User: A loop valine, met by a cluster of the binder's aromatic side chains, marks this site on a carbohydrate binding X2 domain-containing protein from Bacillota. The binder is a nanobody, and both chains are numbered sequentially.
Target: MRINKKILLTVSPETATFDLNTDGDSYADVVLTVAVSNGTVTIGDIYNGETKLTKVAHYTETGGKVTLLKAYLETLTEADYTIKIETSQGNVTAIVKVVDTTEEV
Starting nanobody: QVQLQESGGGLVQAGGSLRLSCAASGYSGSPSWMGWYRQAPGKEREFVAAITSDGTTYYADSVKGRFTISRDNAKNTVYLQMNSLKPEDTAVYYCAAGFRGDPSGLYWGQGTQVTVSS

Co-folded model of the target and the binder:
Amino acid sequence: MRINKKILLTVSPETATFDLNTDGDSYADVVLTVAVSNGTVTIGDIYNGETKLTKVAHYTETGGKVTLLKAYLETLTEADYTIKIETSQGNVTAIVKVVDTTEEV
Amino acid sequence: QVQLQESGGGLVQAGGSLRLSCAASGYSGSPSWMGWYRQAPGKEREFVAAITSDGTTYYADSVKGRFTISRDNAKNTVYLQMNSLKPEDTAVYYCAAGFRGDPSGLYWGQGTQVTVSS
């Protein structure tokens, strides 16, 4: 963390993977943690691309911890999705990669 | 076309109970997510309860312990059992559902009025 007068706003991880393979380790909620270097941050609206997400249908939020729900992520096709999180301290973005490692039999 | 039809709203005295139902039609699969939101006059729409296809439930703190959500996957129907109702539960209750393969958003019902008198 830098020591200066400017607030540093971050999201961790900046890239996450969701796997449509129901037997896989990444078939689970995706957690994006928003942090600020000084002061507090409140989470506003969240978007997948241009689509505004709806609380609990798509995500839950507590104290800067944004949880994208498996029930939402499994509606998506394989692609990389830009998740924008609006906050009281500015916007951050993360990439959610939706993949499908389901084995063919 | 997907349609959500709420039923079971009405007028009830404080301390009473109501059971809301919402049936989804026009879609051949099961919703991955179904839930309830409510909006009182002069307030923002707020989350009430939801249930996923695997049976995981979510509740707003204001209703936890009083409301119970359940679903019948064979009928694509969600139920909200509302017990110990309070005047502050007065609102229009909206059913919402999300479906696999439809990432653009939720489908919404037209709403059903719940009025709790003191």
How do they meet?

Reply: All structures and outcomes here are computed, and none is measured. The valine is target V56, contacted by binder W33, Y58 and framework F47, while framework Y37 hydrogen-bonds to the backbone of target K55. The CDR loops also reach a helical stretch of the target, where binder D54 pairs with K70 and binder R100 with E74.

User: What does F99V+G101Q do in CDR3?

Reply: Predicted affinity is lower, with no reliable pose. Binder F99 only grazes target T75, while G101 forms a backbone hydrogen bond with it. Glycine's flexibility may help that bond, but the two mutations cannot be separated.

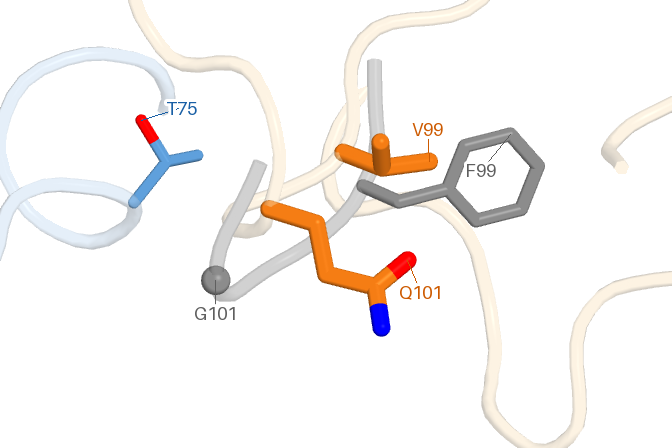
G101Q and F99V laid onto the earlier pose near target T75, with old side chains gray, new ones orange and target residues blue. Each close-up shows one of several predicted models, with close polar atoms joined by dashes; the text counts only contacts that most of the models share.

User: And Y58Q+L106P?

Reply: It is predicted to bind worse. In the starting design, CDR2's Y58 rests on target V56 and L69, and CDR3's L106 on T54 and A57. The variant's placement is uncertain, but polar glutamine and backbone-constraining proline plausibly cover those surfaces less well.

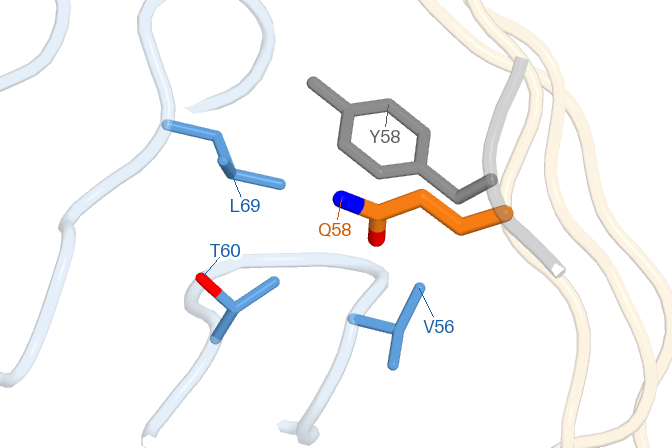
Y58Q with target V56, T60 and L69.

User: What about W33R+Y58I?

Reply: Predicted binding is weaker, and no trustworthy pose emerges. W33, in CDR1, lies against target V56 and A57 and hydrogen-bonds to the V56 backbone. This design removes both that ring and Y58's, probably leaving the valine poorly covered.

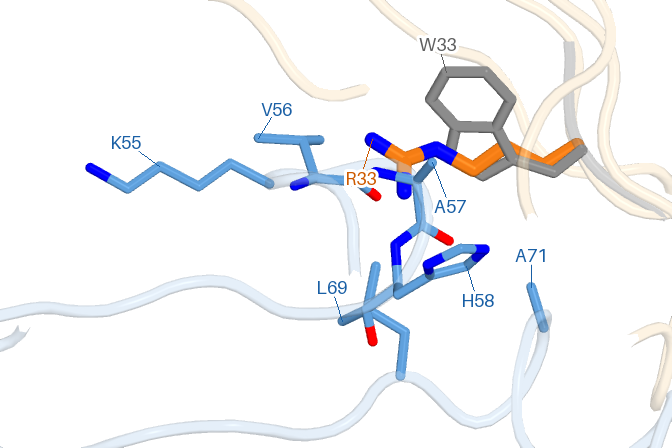
W33R laid onto the earlier pose, with target V56, A57 and their neighbors.

User: How does W33Q+T52V fare?

Reply: Predicted affinity drops, without a dependable pose. Valine could in principle keep the contact that CDR2's T52 makes with target A71. Glutamine can donate a hydrogen bond but lacks tryptophan's broad face, which may be the greater cost.

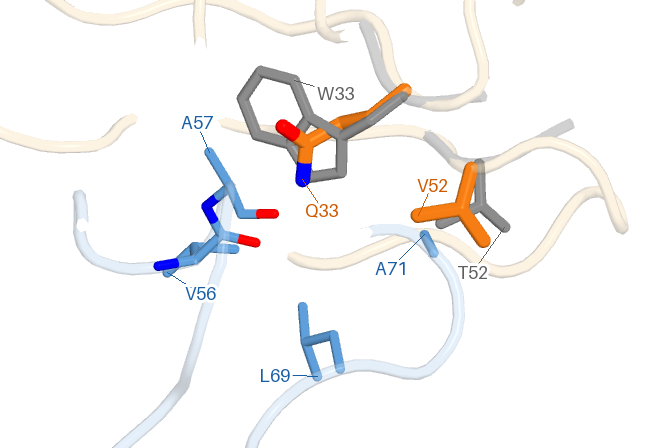
W33Q and T52V laid onto the earlier pose, with target V56, A57, L69 and A71.

User: And S32L+D102L?

Reply: This design is predicted to bind worse, and its pose is unresolved. S32, in CDR1, hydrogen-bonds to the backbone of target A71, which a leucine side chain cannot do. D102, in CDR3, has only a marginal contact with T75 to lose.

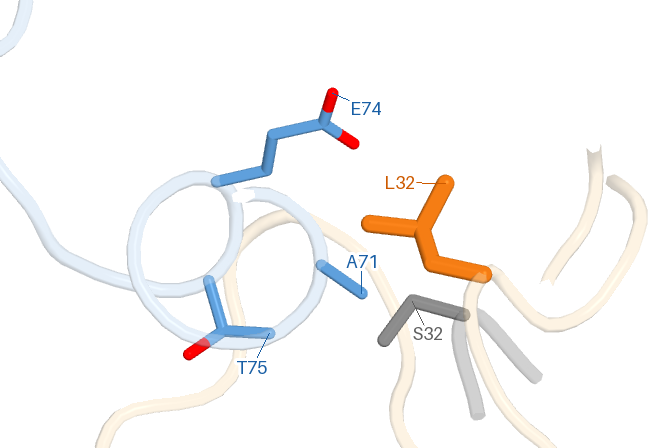
S32L with target A71, E74 and T75.

User: What comes of D102V+L106I?

Reply: Weaker predicted binding, with no convincing placement. Binder D102 skims target T75, and L106 sits on T54 and A57. Both replacements branch close to the backbone and might disturb CDR3, though the contacts do not settle the cause.

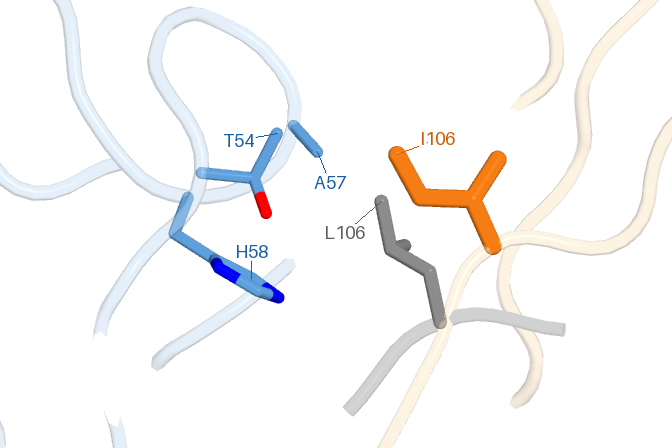
L106I with target T54, A57 and H58.

User: What about G98L+G105T?

Reply: Predicted affinity is much higher, and this becomes the current lead, carrying both CDR3 mutations forward. Binder G98 has no stable contact, whereas L98 nestles against target H58 and Y72. Position 105 goes from brushing H58 to no lasting contact. Leucine filling space beside those rings is the likelier explanation, although neither mutation is tested alone.

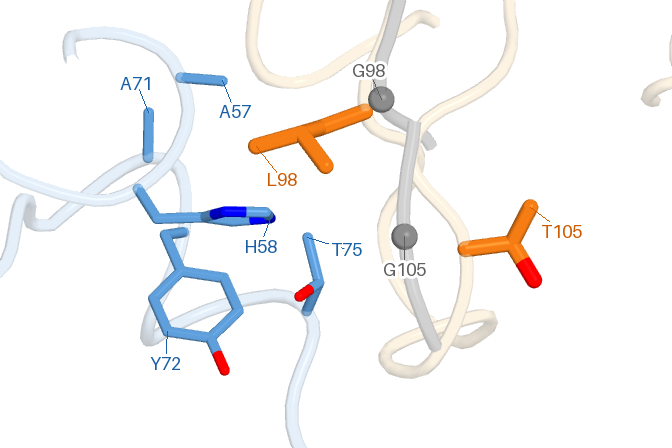
G98L and G105T with target A57, H58, A71, Y72 and T75.

User: And W33M+L98S on that lead?

Reply: It is predicted to bind far worse, with no reliable pose. In the lead, binder W33 covers target V56, A57 and A71, and L98 meets H58 and Y72. Methionine lacks the ring and its hydrogen-bond donor, and serine is small and polar, so both patches probably suffer.

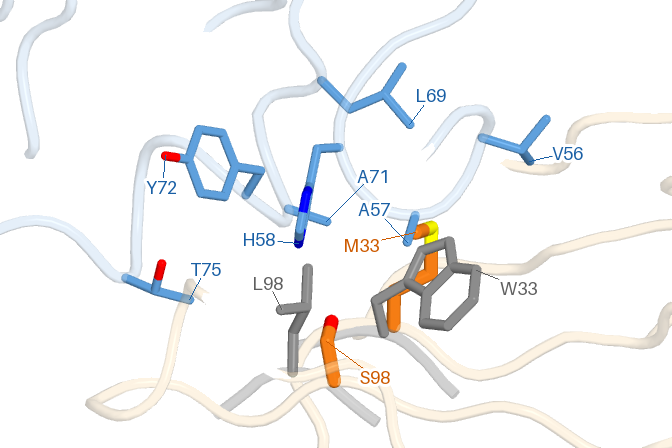
W33M and L98S with target residues including V56, H58 and Y72.

User: How about S32D+Y58N?

Reply: Predicted binding is weaker than the current lead's. Binder S32 hydrogen-bonds to target A71 and touches E74, whereas D32 only grazes T75, perhaps repelled by the glutamate. N58 scarcely reaches V56. Binder W108 gains contact with target T54, but W33 loses its V56 hydrogen bond and A71 contact, and D54 its salt bridge to K70.

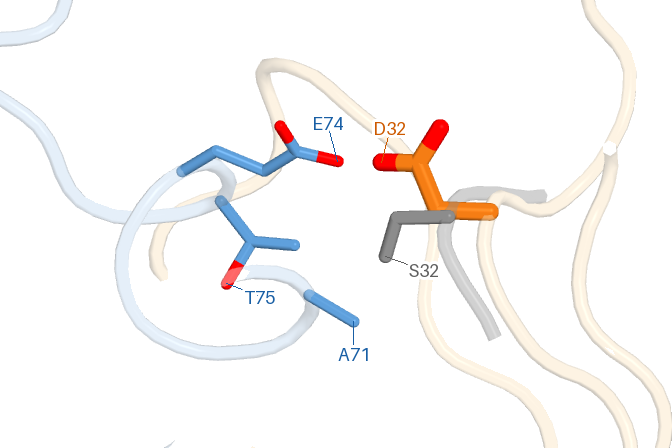
S32D with target A71, E74 and T75.

User: What does R100M+G101P do?

Reply: It lowers predicted affinity. Binder R100 forms a salt bridge with target E74 and hydrogen-bonds to its backbone, while M100 merely leans on E74 and T75. Position 101 brushes T75 either way. The lost charge pairing is a plausible cause, though proline may also strain the loop.

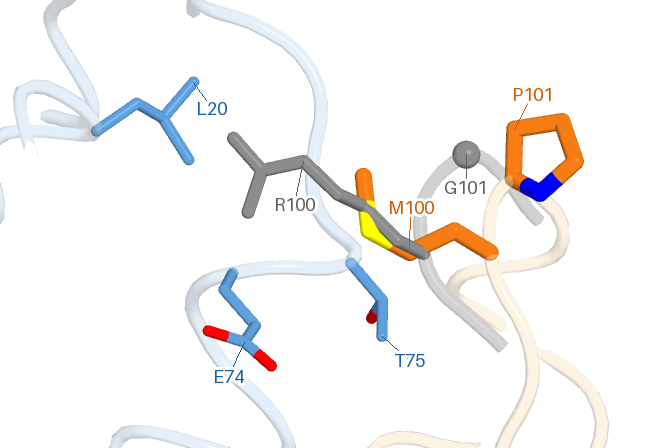
R100M and G101P with target L20, E74 and T75.

User: And S32G+P103Y?

Reply: Predicted binding is much weaker, and the pose is uncertain. Glycine removes the serine side chain that fits against target A71 and E74. In CDR3, a bulky tyrosine replaces the proline resting on target T75 and L76. Either could be responsible.

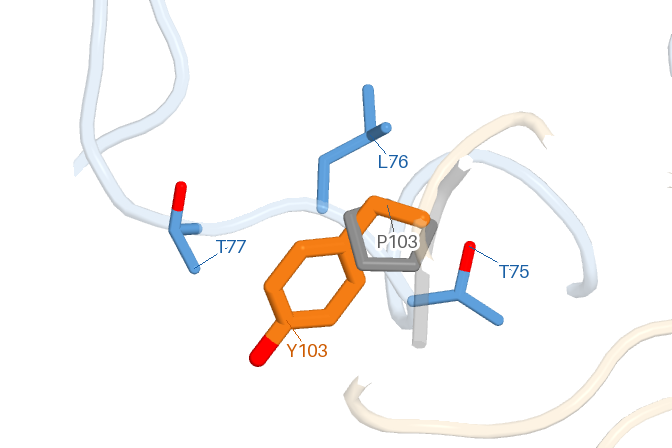
P103Y with target T75, L76 and T77.

User: What about F99L+P103M?

Reply: Predicted affinity is about unchanged, so the current lead stays. Binder L99 skims target T75 just as F99 does, and M103 gives up the proline's contacts with T75 and L76. Those contacts therefore seem dispensable, at least in this pairing.

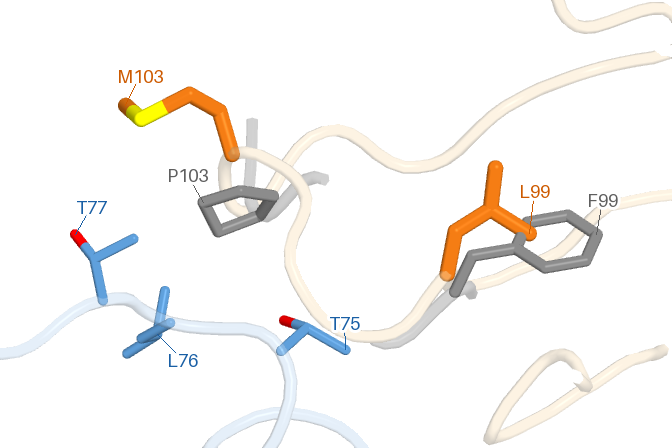
P103M and F99L with target T75, L76 and T77.

User: How does S30R+S53F fare?

Reply: It is predicted to bind far better and becomes the current lead, with both mutations kept. In CDR1, S30 has no stable contact, but R30 hydrogen-bonds to target Y27 and forms a salt bridge with E74. In CDR2, F53 loses the serine's faint touch on E74. Binder L98 also gains target A57 and T75, and R100 bonds to the L20 backbone. A second positive charge beside E74 may explain the gain, but an indirect role for F53 remains possible.

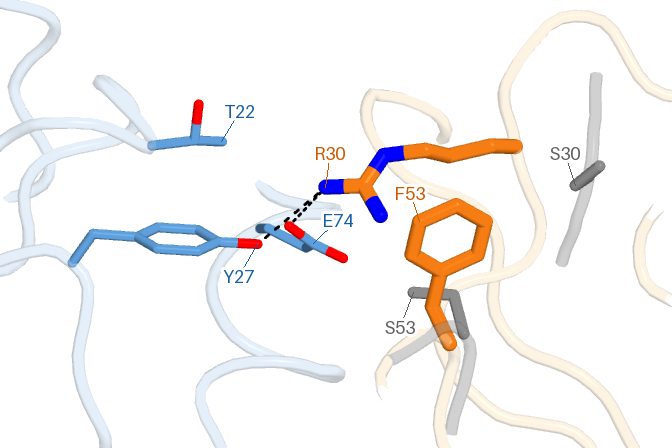
S30R and S53F with target T22, Y27 and E74.

User: And W33V+D102T?

Reply: Predicted affinity is much lower than the current lead's. Binder V33 hardly reaches target A57 and A71, and the tryptophan's hold on V56 is gone. T102 loses the backbone hydrogen bond that D102 makes with T75 in this lead. Binder S32 trades packing on E74 for a hydrogen bond and L106 gains H58, but R30 loses both Y27 and E74, suggesting that the disturbance spreads along CDR1.

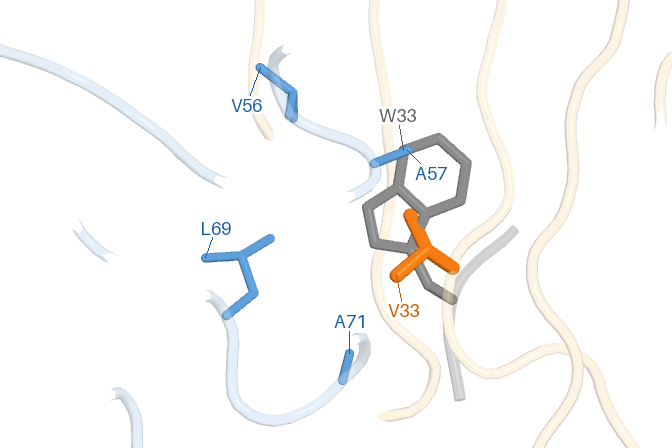
W33V with target V56, A57, L69 and A71.

User: What about R100D+G101Y?

Reply: This design is predicted to bind far worse, with no credible pose. In the lead, binder R100 engages target E74 and the L20 backbone, and G101 makes a backbone hydrogen bond with E74. Aspartate would bring like charges together, and tyrosine may crowd the loop.

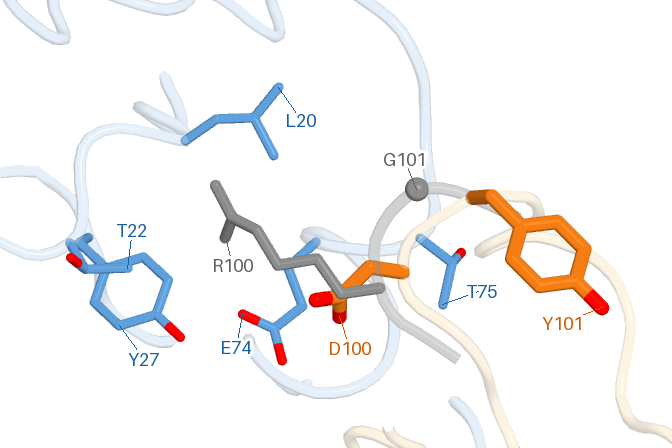
R100D and G101Y laid onto the earlier pose, with target residues including L20 and E74.

User: And S32F+Y58G?

Reply: Predicted binding is far weaker, and the nanobody adopts a different pose. Binder F32 only grazes target A57, abandoning the serine's contacts with A71 and E74, while G58 keeps little of the tyrosine's contact with V56. Extra bulk at one position and a gap at the other could each shift the binder.

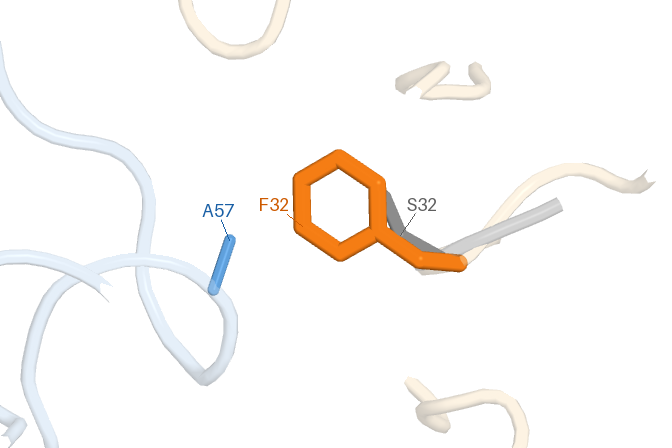
S32F near target A57, with the old binder laid onto the new pose.

User: Which design comes out best overall?

Reply: The one carrying S30R+S53F+G98L+G105T, with a confidently modelled interface and much higher predicted affinity than the start. In it, binder T105 also touches target T51 and hydrogen-bonds through its backbone to H58.
Final nanobody: QVQLQESGGGLVQAGGSLRLSCAASGYSGRPSWMGWYRQAPGKEREFVAAITFDGTTYYADSVKGRFTISRDNAKNTVYLQMNSLKPEDTAVYYCAALFRGDPSTLYWGQGTQVTVSS

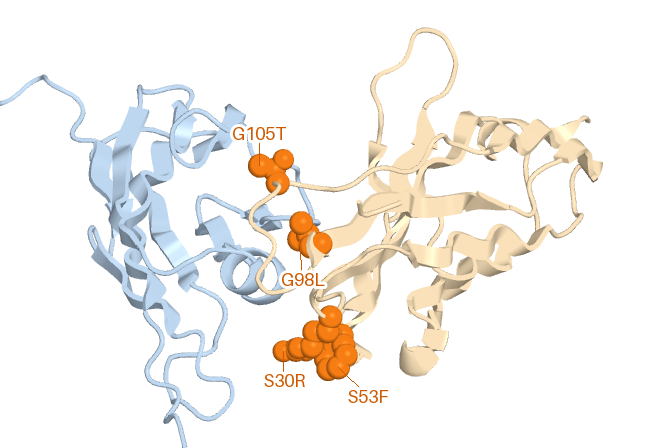
The whole final complex, with the target pale blue, the binder pale orange and side chains that differ from the start as orange spheres.

User: What does this target want from a binder?

Reply: The predictions favor aromatic cover for target V56, from binder W33, F47 and Y58, with Y37 bonding to the nearby backbone. They favor leucine at binder 98 against target H58 and Y72, and at 106 against T54 and A57. On the helical stretch, they favor arginines at binder 30 and 100 for target E74, aspartate at 54 for K70, and a small serine at 32 for the A71 backbone. Binder G101 and D102 add backbone hydrogen bonds, while 99 and 103 tolerate some change.

The predictions disfavor losing the rings at binder 33 or 58, replacing S32, or placing negative charge near target E74. Because every mutation comes paired, these preferences for single positions remain inferences.